# Editing a nanobody against a phage XkdN-like protein

A glutamine on one helix of the target, a phage XkdN-like protein from Negativicutes, stood at the middle of the binding site. Hydrophobic side chains lay to one side of it, and strands joined by a loop lay to the other. The binder was a 113-residue nanobody (VHH). Every structure here was predicted by computer, and every outcome was calculated from the modelled interface rather than measured.

Target sequence: MNLAEALLAADAGKVMKKATKDFEVKRLSGIIGEPFLLHLCQIPSRRVREIQDGAVKFDRNNKPVGADTYKLQIMLLVDGITNKDFDNREVLKHYGAGTRKDLFEKLFNAGEIADIAEQITELCGFGGEQGAAKVEEVKN

Starting nanobody: QVQLQESGGGLVQAGGSLRLSCAASGNRFSLNLMGWYRQAPGKEREFVAAITSSGKTYYADSVKGRFTISRDNAKNTVYLQMNSLKPEDTAVYYCASISNNYWGQGTQVTVSS

In silico complex, binder last:
């Protein structure tokens, strides 16, 4: 069976289904007395590129000089966390947050933000070092 | 962690061309901004070109129109096509992962008059 035949035989909904997972923030679970579960979802590929581009830092001469790692991480959370609870206006008001971004910055510590962002990038197909092309060590 | 290996440097006459390659390994998400810098003897390292994971490119004014940066995301490789080379382009060229400040060992480019 060639690839076109296999794709035609496949259920389009299953093939195109976005990757998802639940992730527990254990510190917050301990505080609230029940599992604090985030519903994580794959971000569309074009949106991932927009997040990456938006984190590029420029000098005064408009030359790219780096990336804002924290901005990358927090924007992955904003798009990759799908729990509707974080859109609740009363929850936002209770924590003094104006946006989902503000709320996540108030709820999660730096290590948690990094861990959640890593899970989201894995759902988006960015594996660890094994998923990238390897470079053989150059010996002098 | 990110590892970068440059290749393609060498000696070329003015007006000639070279193509530099940079093979990268590491988490592909962390390689979102790649670029080339160069350092001539007695001078500070200077920006040459950069490319984002989406393919947006940036160039130093001194190389615009002569150099082209590109990337092959499937191979995790970044290229610098250098045309119309001048003696002033003589330098060690470094590949960089600008987003996380990792650098290659450098490759020598020498342009003779």
């Amino acid at each position: 069976m060639n690839l076109a035949e296999a794709l035609l035989a496949a259920d389009a909904g299953k093939v195109m289904k976005k990757a998802t997972k639940d992730f527990e923030v254990k510190r917050l679970s301990g505080i609230i007395g029940e599992p604090f579960l985030l519903h994580l979802c794959q971000i569309p590929s074009r949106r991932v590129r927009e997040i990456q581009d938006g984190a590029v830092k420029f000098d005064r001469n408009n030359k790219p000089v780096g990336a804002d790692t924290y901005k990358l991480q927090i924007m992955l959370l904003v798009d990759g966390i799908t729990n509707k609870d974080f859109d609740n206006r009363e929850v936002l008001k209770h924590y003094g947050a104006g946006t989902r971004k503000d709320l996540f910055e108030k709820l999660f510590n730096a290590g948690e933000i990094a861990d959640i962002a890593e899970q989201i990038t894995e759902l988006c197909g960015f594996g660890g070092e094994q998923g990238a092309a390897k470079v053989e060590e150059v010996k002098n | 962690q990110v590892q970068l290996q440059e290749s393609g440097g060498g000696l070329v006459q003015a007006g000639g061309s070279l193509r530099l390659s940079c093979a990268a390994s590491g988490n592909r998400f962390s390689l979102n901004l790649m670029g080339w810098y160069r350092q001539a003897p007695g001078k500070e390292r200077e920006f040459v070109a950069a490319i984002t994971s989406s393919g947006k490119t940036y160039y130093a004014d001194s190389v615009k129109g002569r150099f082209t940066i590109s990337r092959d995301n499937a191979k995790n490789t970044v290229y610098l096509q250098m045309n119309s080379l001048k003696p002033e382009d003589t330098a060690v060229y470094y590949c960089a992962s600008i987003s996380n400040n990792y650098w290659g060992q450098g490759t020598q480019v020498t342009v003779s008059s």

Residues are numbered sequentially along each chain, without an antibody numbering scheme.

That glutamine was Q52. In the starting model, the binder's CDR1 residue F29 hydrogen-bonded to it through the backbone and lay against target Q52, L72, L76, T121 and F126. In CDR2, binder S54 touched target R49 and hydrogen-bonded to target D53. Binder L33, F47 and Y58 gathered around target P64, while I98 in CDR3 rested on target V65. Each candidate was made from the running best and compared with it.

## Around the target's Q52

The first candidate changed S to R at position 53, in CDR2, and was predicted to bind worse. The serine had hydrogen-bonded to target Q52. With arginine, no reliable pose emerged, so the cause is uncertain, although a long, positively charged side chain may be unwelcome near target R49. The starting design remained the running best.

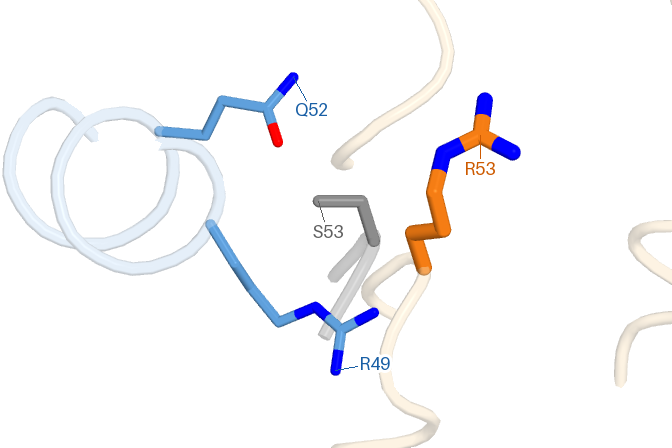
S to R at binder position 53 is shown near target R49 and Q52, with the old side chain in gray, the new one in orange and target residues in blue. In every panel, a dashed line is a polar contact in that particular model; the discussion ignores those that don't recur across predictions.

An edit of N to W at position 32, in CDR1, gave a better predicted binder. Asparagine had touched only target Q52, whereas tryptophan also reached A55, V56 and A67. Its broad ring plausibly covered nonpolar surface that the small amide left exposed. The binder also shifted, gaining a salt bridge from its D61 to target K63, while its F29 stopped packing against Q52 and its L33 left target P64 and G66. This candidate became the running best.

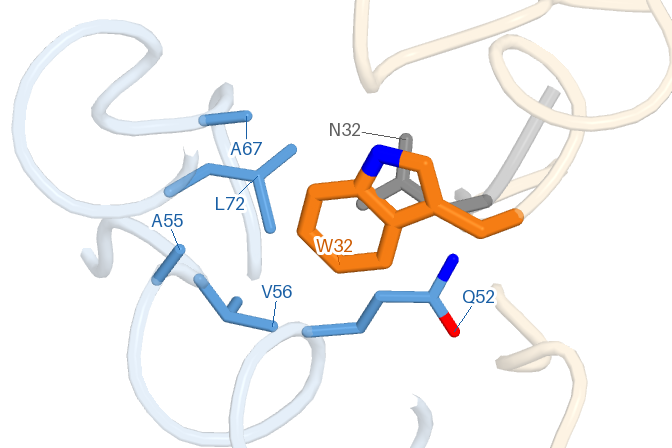
N to W at binder position 32 is shown with target Q52, A55, V56, A67 and L72.

With W to S at position 32, predicted binding was much weaker. Serine kept only the contact with target Q52, and the pose moved. Binder F29 returned to Q52 and L33 to target P64, but the D61 salt bridge disappeared. The recovered contacts apparently could not make up for what left with the ring, and W32 was kept.

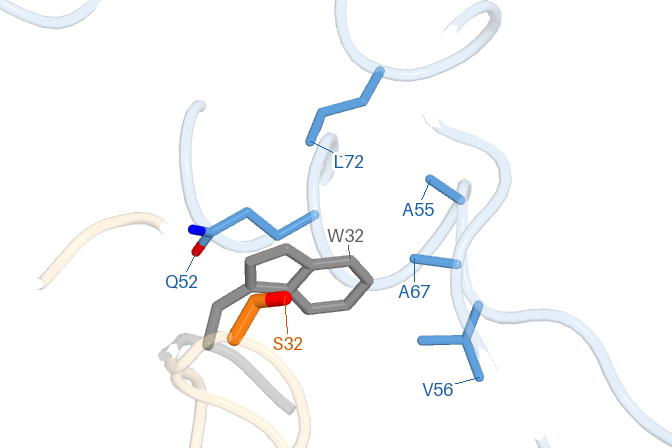
W to S at binder position 32 is shown with target Q52, A55, V56, A67 and L72.

Changing S to F at position 53 was predicted to be neutral. The serine's hydrogen bond to target Q52 gave way to ring contacts with Q52, T121 and F126. In an altered pose, binder R28 met target T121 and hydrogen-bonded to the backbone of F126, and binder F29 reached target T69. More contacts did not add up to a predicted gain, and the edit was not carried forward.

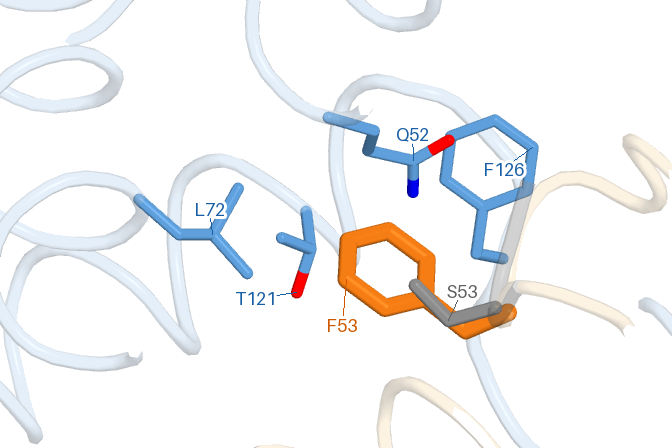
S to F at binder position 53 is shown with target Q52, L72, T121 and F126, the old binder laid onto the new pose.

The candidate with W to L at position 32 was a far poorer predicted binder. The tryptophan had spanned target Q52, A55, V56 and A67, but the leucine version could not be placed with confidence. Since leucine is also hydrophobic, the result suggested that the size or flatness of the ring mattered too. The running best was unchanged.

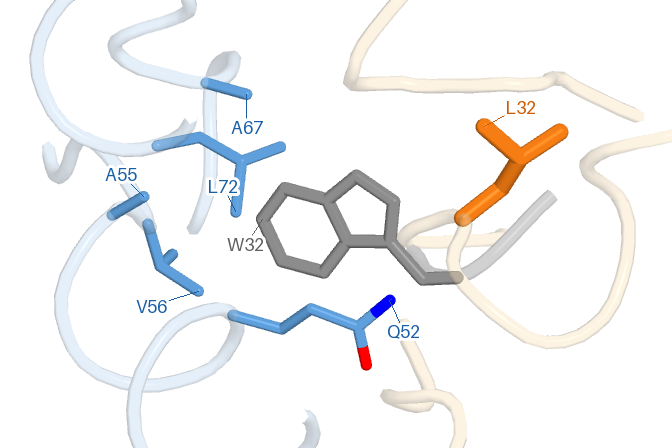
W to L at binder position 32 is shown with target Q52, A55, V56, A67 and L72, the variant laid onto the earlier design's pose.

Two edits came together next, S to I at position 54 and S to P at position 99, and the pair was expected to reduce affinity. Isoleucine still touched target R49 but had no hydroxyl to hydrogen-bond with target D53. In CDR3, proline settled against target A67, which serine had only grazed, and the pose shifted. The lost hydrogen bond was a plausible cost, but the effects of the two edits could not be separated. Neither was kept.

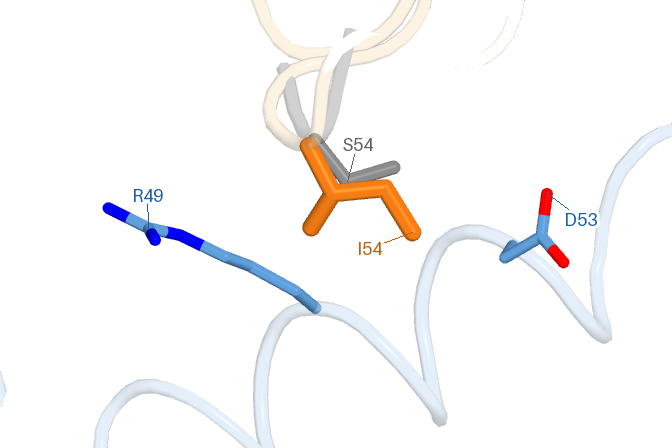
S to I at binder position 54 is shown with target R49 and D53.

## The patch at L72, T121 and F126, and the loop at P64

An edit of F to M at position 29 was predicted to be deleterious. Methionine touched the same target residues as the phenylalanine in the running best, L72, T121 and F126, though the pose moved. The contacts alone therefore did not explain the result. A flexible chain may fill this patch less snugly than a rigid ring. F29 stayed.

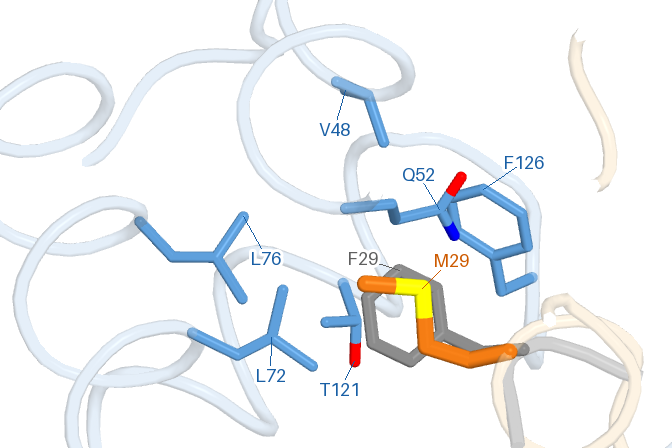
F to M at binder position 29 is shown with target V48, Q52, L72, L76, T121 and F126.

The candidate carrying F to V at position 29 was predicted to bind worse. Valine lost target L72 and T121 and only brushed F126, probably because it was too short to reach across the patch. The binder shifted and its R28 hydrogen-bonded to the backbone of target G125, which was not enough to displace the running best.

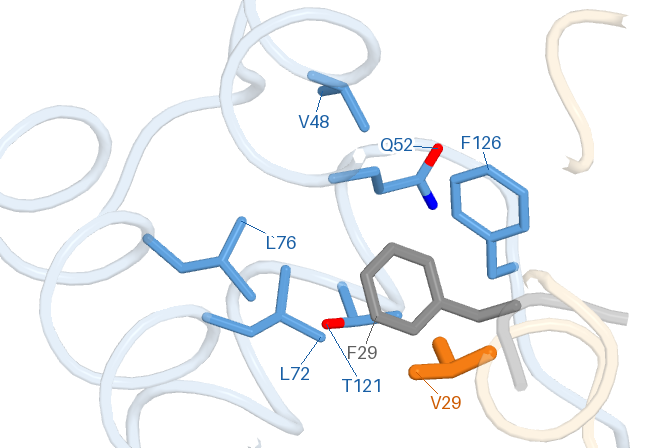
F to V at binder position 29 is shown with target V48, Q52, L72, L76, T121 and F126.

Predicted binding was much weaker after F to L at position 29. Leucine held on to target T121 and F126 but lost L72, again in a shifted pose. The contacts did not reveal why it fared worse than the smaller valine, and size alone could not account for it. The edit was dropped.

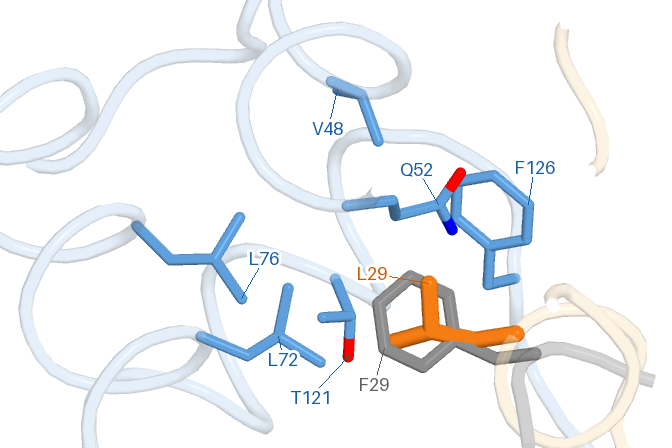
F to L at binder position 29 is shown with target V48, Q52, L72, L76, T121 and F126.

In CDR2, Y to Q at position 58 was expected to reduce affinity sharply. The binder's tyrosine had lain against the target's F58 and P64, and with glutamine the complex had no dependable pose. Aromatic rings pack well against both phenylalanine and proline, so a flexible, polar amide was probably a poor substitute. The running best kept its tyrosine.

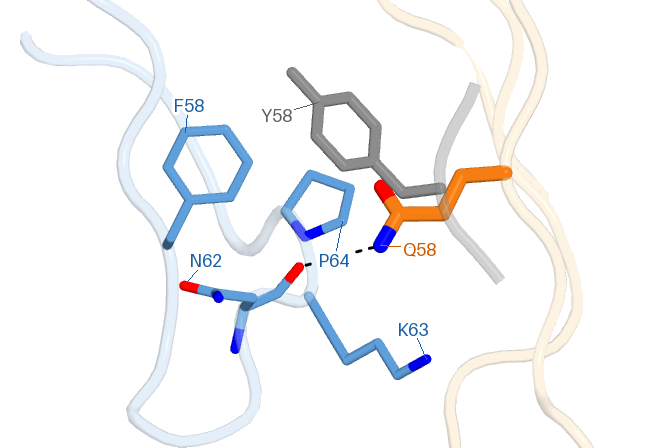
Y to Q at binder position 58 is shown with target F58, N62, K63 and P64.

Changing F to T at position 29 produced a poorer predicted binder. In place of the ring's packing against target L72, T121 and F126, threonine formed hydrogen bonds to target E118 and T121. The binder moved, bringing its N27 against E118 and adding hydrogen bonds from its S54 to target Q52 and from its S99 backbone to target T69. Such bonds must compete with water, and they seemingly did not repay the loss of aromatic packing. F29 was retained.

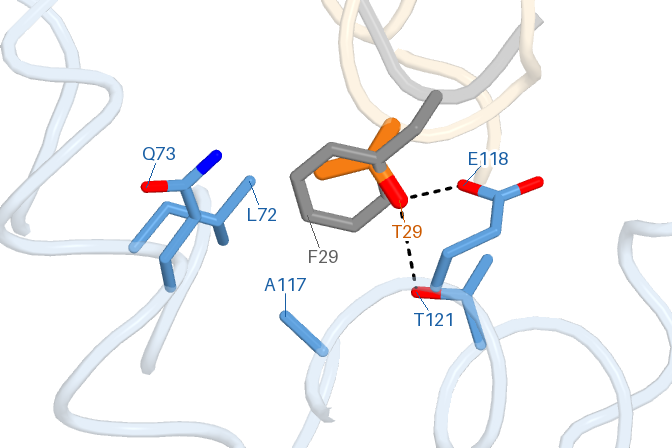
F to T at binder position 29 is shown with target L72, Q73, A117, E118 and T121, the old binder laid onto the new pose.

## Along the strands at F58 and V65 to A67

The edit I to Y at position 98, in CDR3, was predicted to be neutral. Isoleucine had touched target V65 and G66, and tyrosine touched only G66. The larger ring found no new partner, yet losing V65 carried no evident cost, which suggested some tolerance here. I98 remained in the running best.

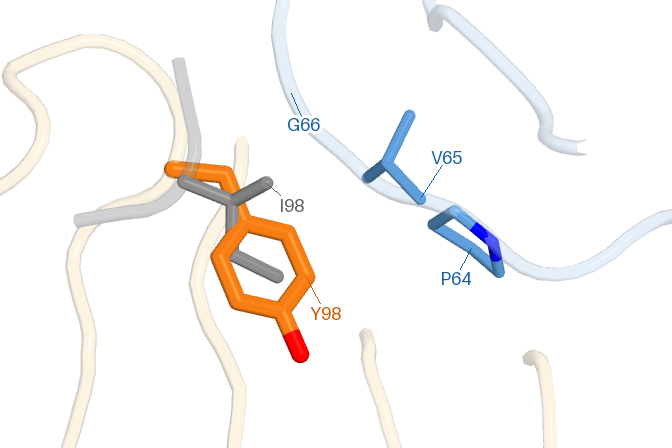
I to Y at binder position 98 is shown with target P64, V65 and G66.

A candidate combining S to A at position 53 with Y to W at position 58 was predicted to bind better. Alanine gave up the hydrogen bond to target Q52 and made only glancing contact with Q52 and R49. Tryptophan lay against target F58 and P64, as tyrosine had. The larger ring may have covered them more fully, or alanine may have fitted more easily beside the helix, but neither edit was tested alone. Both entered the running best.

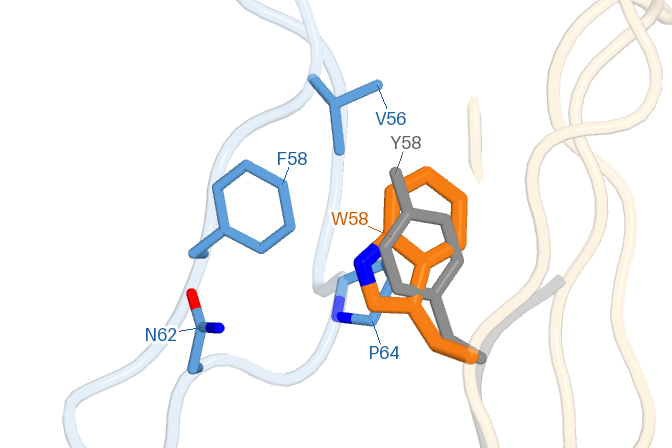
Y to W at binder position 58 is shown with target V56, F58, N62 and P64.

An edit of S to R at position 99 was predicted to be deleterious. Arginine pressed against target A67, which serine had scarcely reached. Elsewhere, however, CDR1 lost contacts that the running best made near the target's C-terminus: backbone hydrogen bonds from binder G26 to target A133 and from binder R28 to target G131, along with the packing of R28 against A133. Those losses may have outweighed the local gain, and S99 was kept.

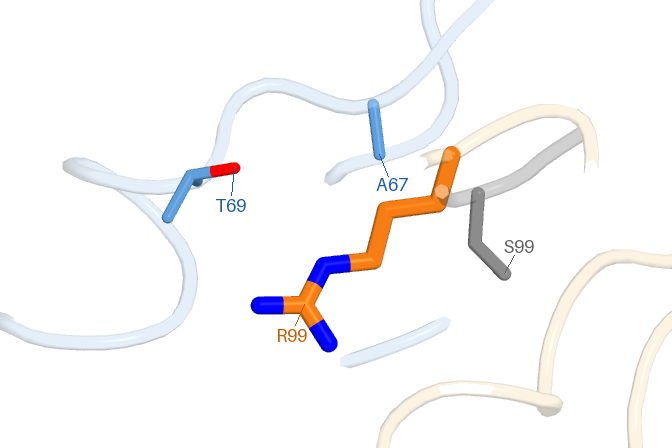
S to R at binder position 99 is shown with target A67 and T69.

## CDR1 and CDR2 between the helices and strands

With W to V at position 32, predicted binding was weaker. In the running best, the tryptophan now touched target L72 as well as Q52, A55, V56 and A67, whereas valine reached only Q52. As the pose shifted, binder F29 gained contacts with target V48 and Q52, but CDR1 lost its backbone hydrogen bonds to target G131 and A133. Like serine, valine seemed too small to bridge the site, and it was not adopted.

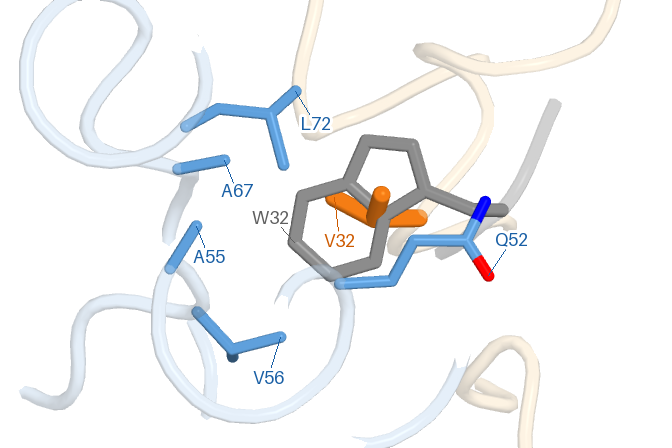
W to V at binder position 32 is shown with target Q52, A55, V56, A67 and L72.

The edit W to F at position 32 was predicted to be beneficial. Phenylalanine kept target Q52, A67 and L72 while giving up A55 and V56. Binder F29 regained its packing and backbone hydrogen bond with Q52, and binder L33 returned to target P64. Binder S54 lost target R49, and the backbone of binder Y59 lost a hydrogen bond to target K63. The smaller ring may have preserved the useful aromatic contact while letting its neighbours settle closer. This candidate became the running best.

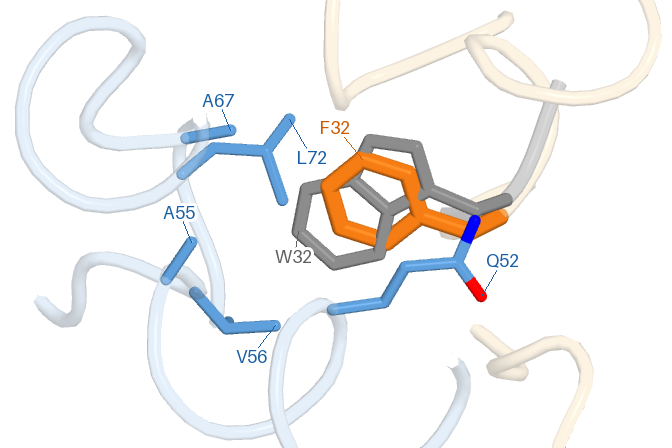
W to F at binder position 32 is shown with target Q52, A55, V56, A67 and L72.

Pairing S to R at position 30 with W to Y at position 58 gave a poorer predicted binder. Arginine reached target F126, where serine had made no lasting contact. Tyrosine kept the tryptophan's contacts with target F58 and P64, added V56 and hydrogen-bonded to target D53. The pose moved, and binder L33 lost target V56. The mostly added contacts did not explain the decline, which could not be assigned to either edit alone. Neither was carried forward.

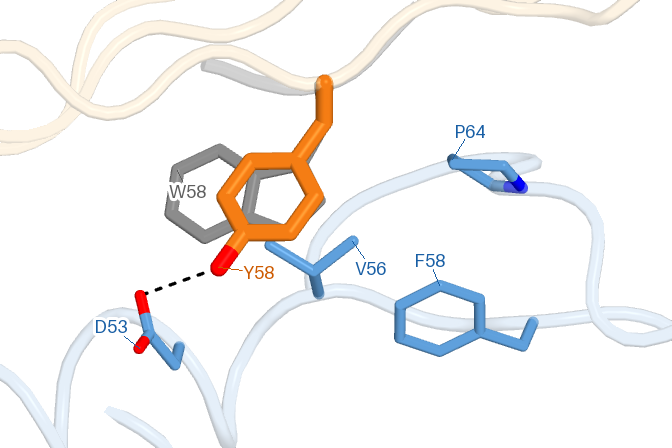
W to Y at binder position 58 is shown with target D53, V56, F58 and P64, the old binder laid onto the new pose.

## The whole interface

The best design overall differed from the start by N to F at position 32, S to A at position 53 and Y to W at position 58. It was a far better predicted binder than the starting nanobody, and its interface was modelled with confidence.

Final nanobody: QVQLQESGGGLVQAGGSLRLSCAASGNRFSLFLMGWYRQAPGKEREFVAAITASGKTWYADSVKGRFTISRDNAKNTVYLQMNSLKPEDTAVYYCASISNNYWGQGTQVTVSS

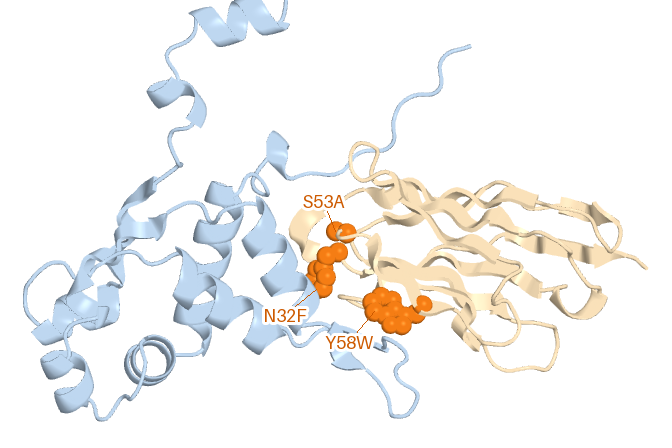
The whole final complex is shown with the target in pale blue, the binder in pale orange and the side chains that differ from the start as orange spheres.

The predictions favored aromatic side chains at three binder positions. At 29, phenylalanine lay among target V48, Q52, L72, L76, T121 and F126 and outperformed every replacement tried. At 32, a ring spanning target Q52, A67 and L72 was preferred, with phenylalanine ahead of tryptophan. At 58, a ring belonged against target F58 and P64, and tryptophan came out ahead of tyrosine, though only in comparisons involving another edit.

Around these anchors, the favored design had a small alanine at 53 beside target R49 and a serine at 54 hydrogen-bonded to target D53. Binder L33, F47 and I98 supplied hydrophobic contacts along the target's strands and the loop at P64. The predictions argued against aliphatic or small polar residues at 29 and 32, glutamine at 58, and arginine at 53 or 99. Overall, they favored well-fitted rings on the target's nonpolar surfaces over simply adding contacts or hydrogen bonds.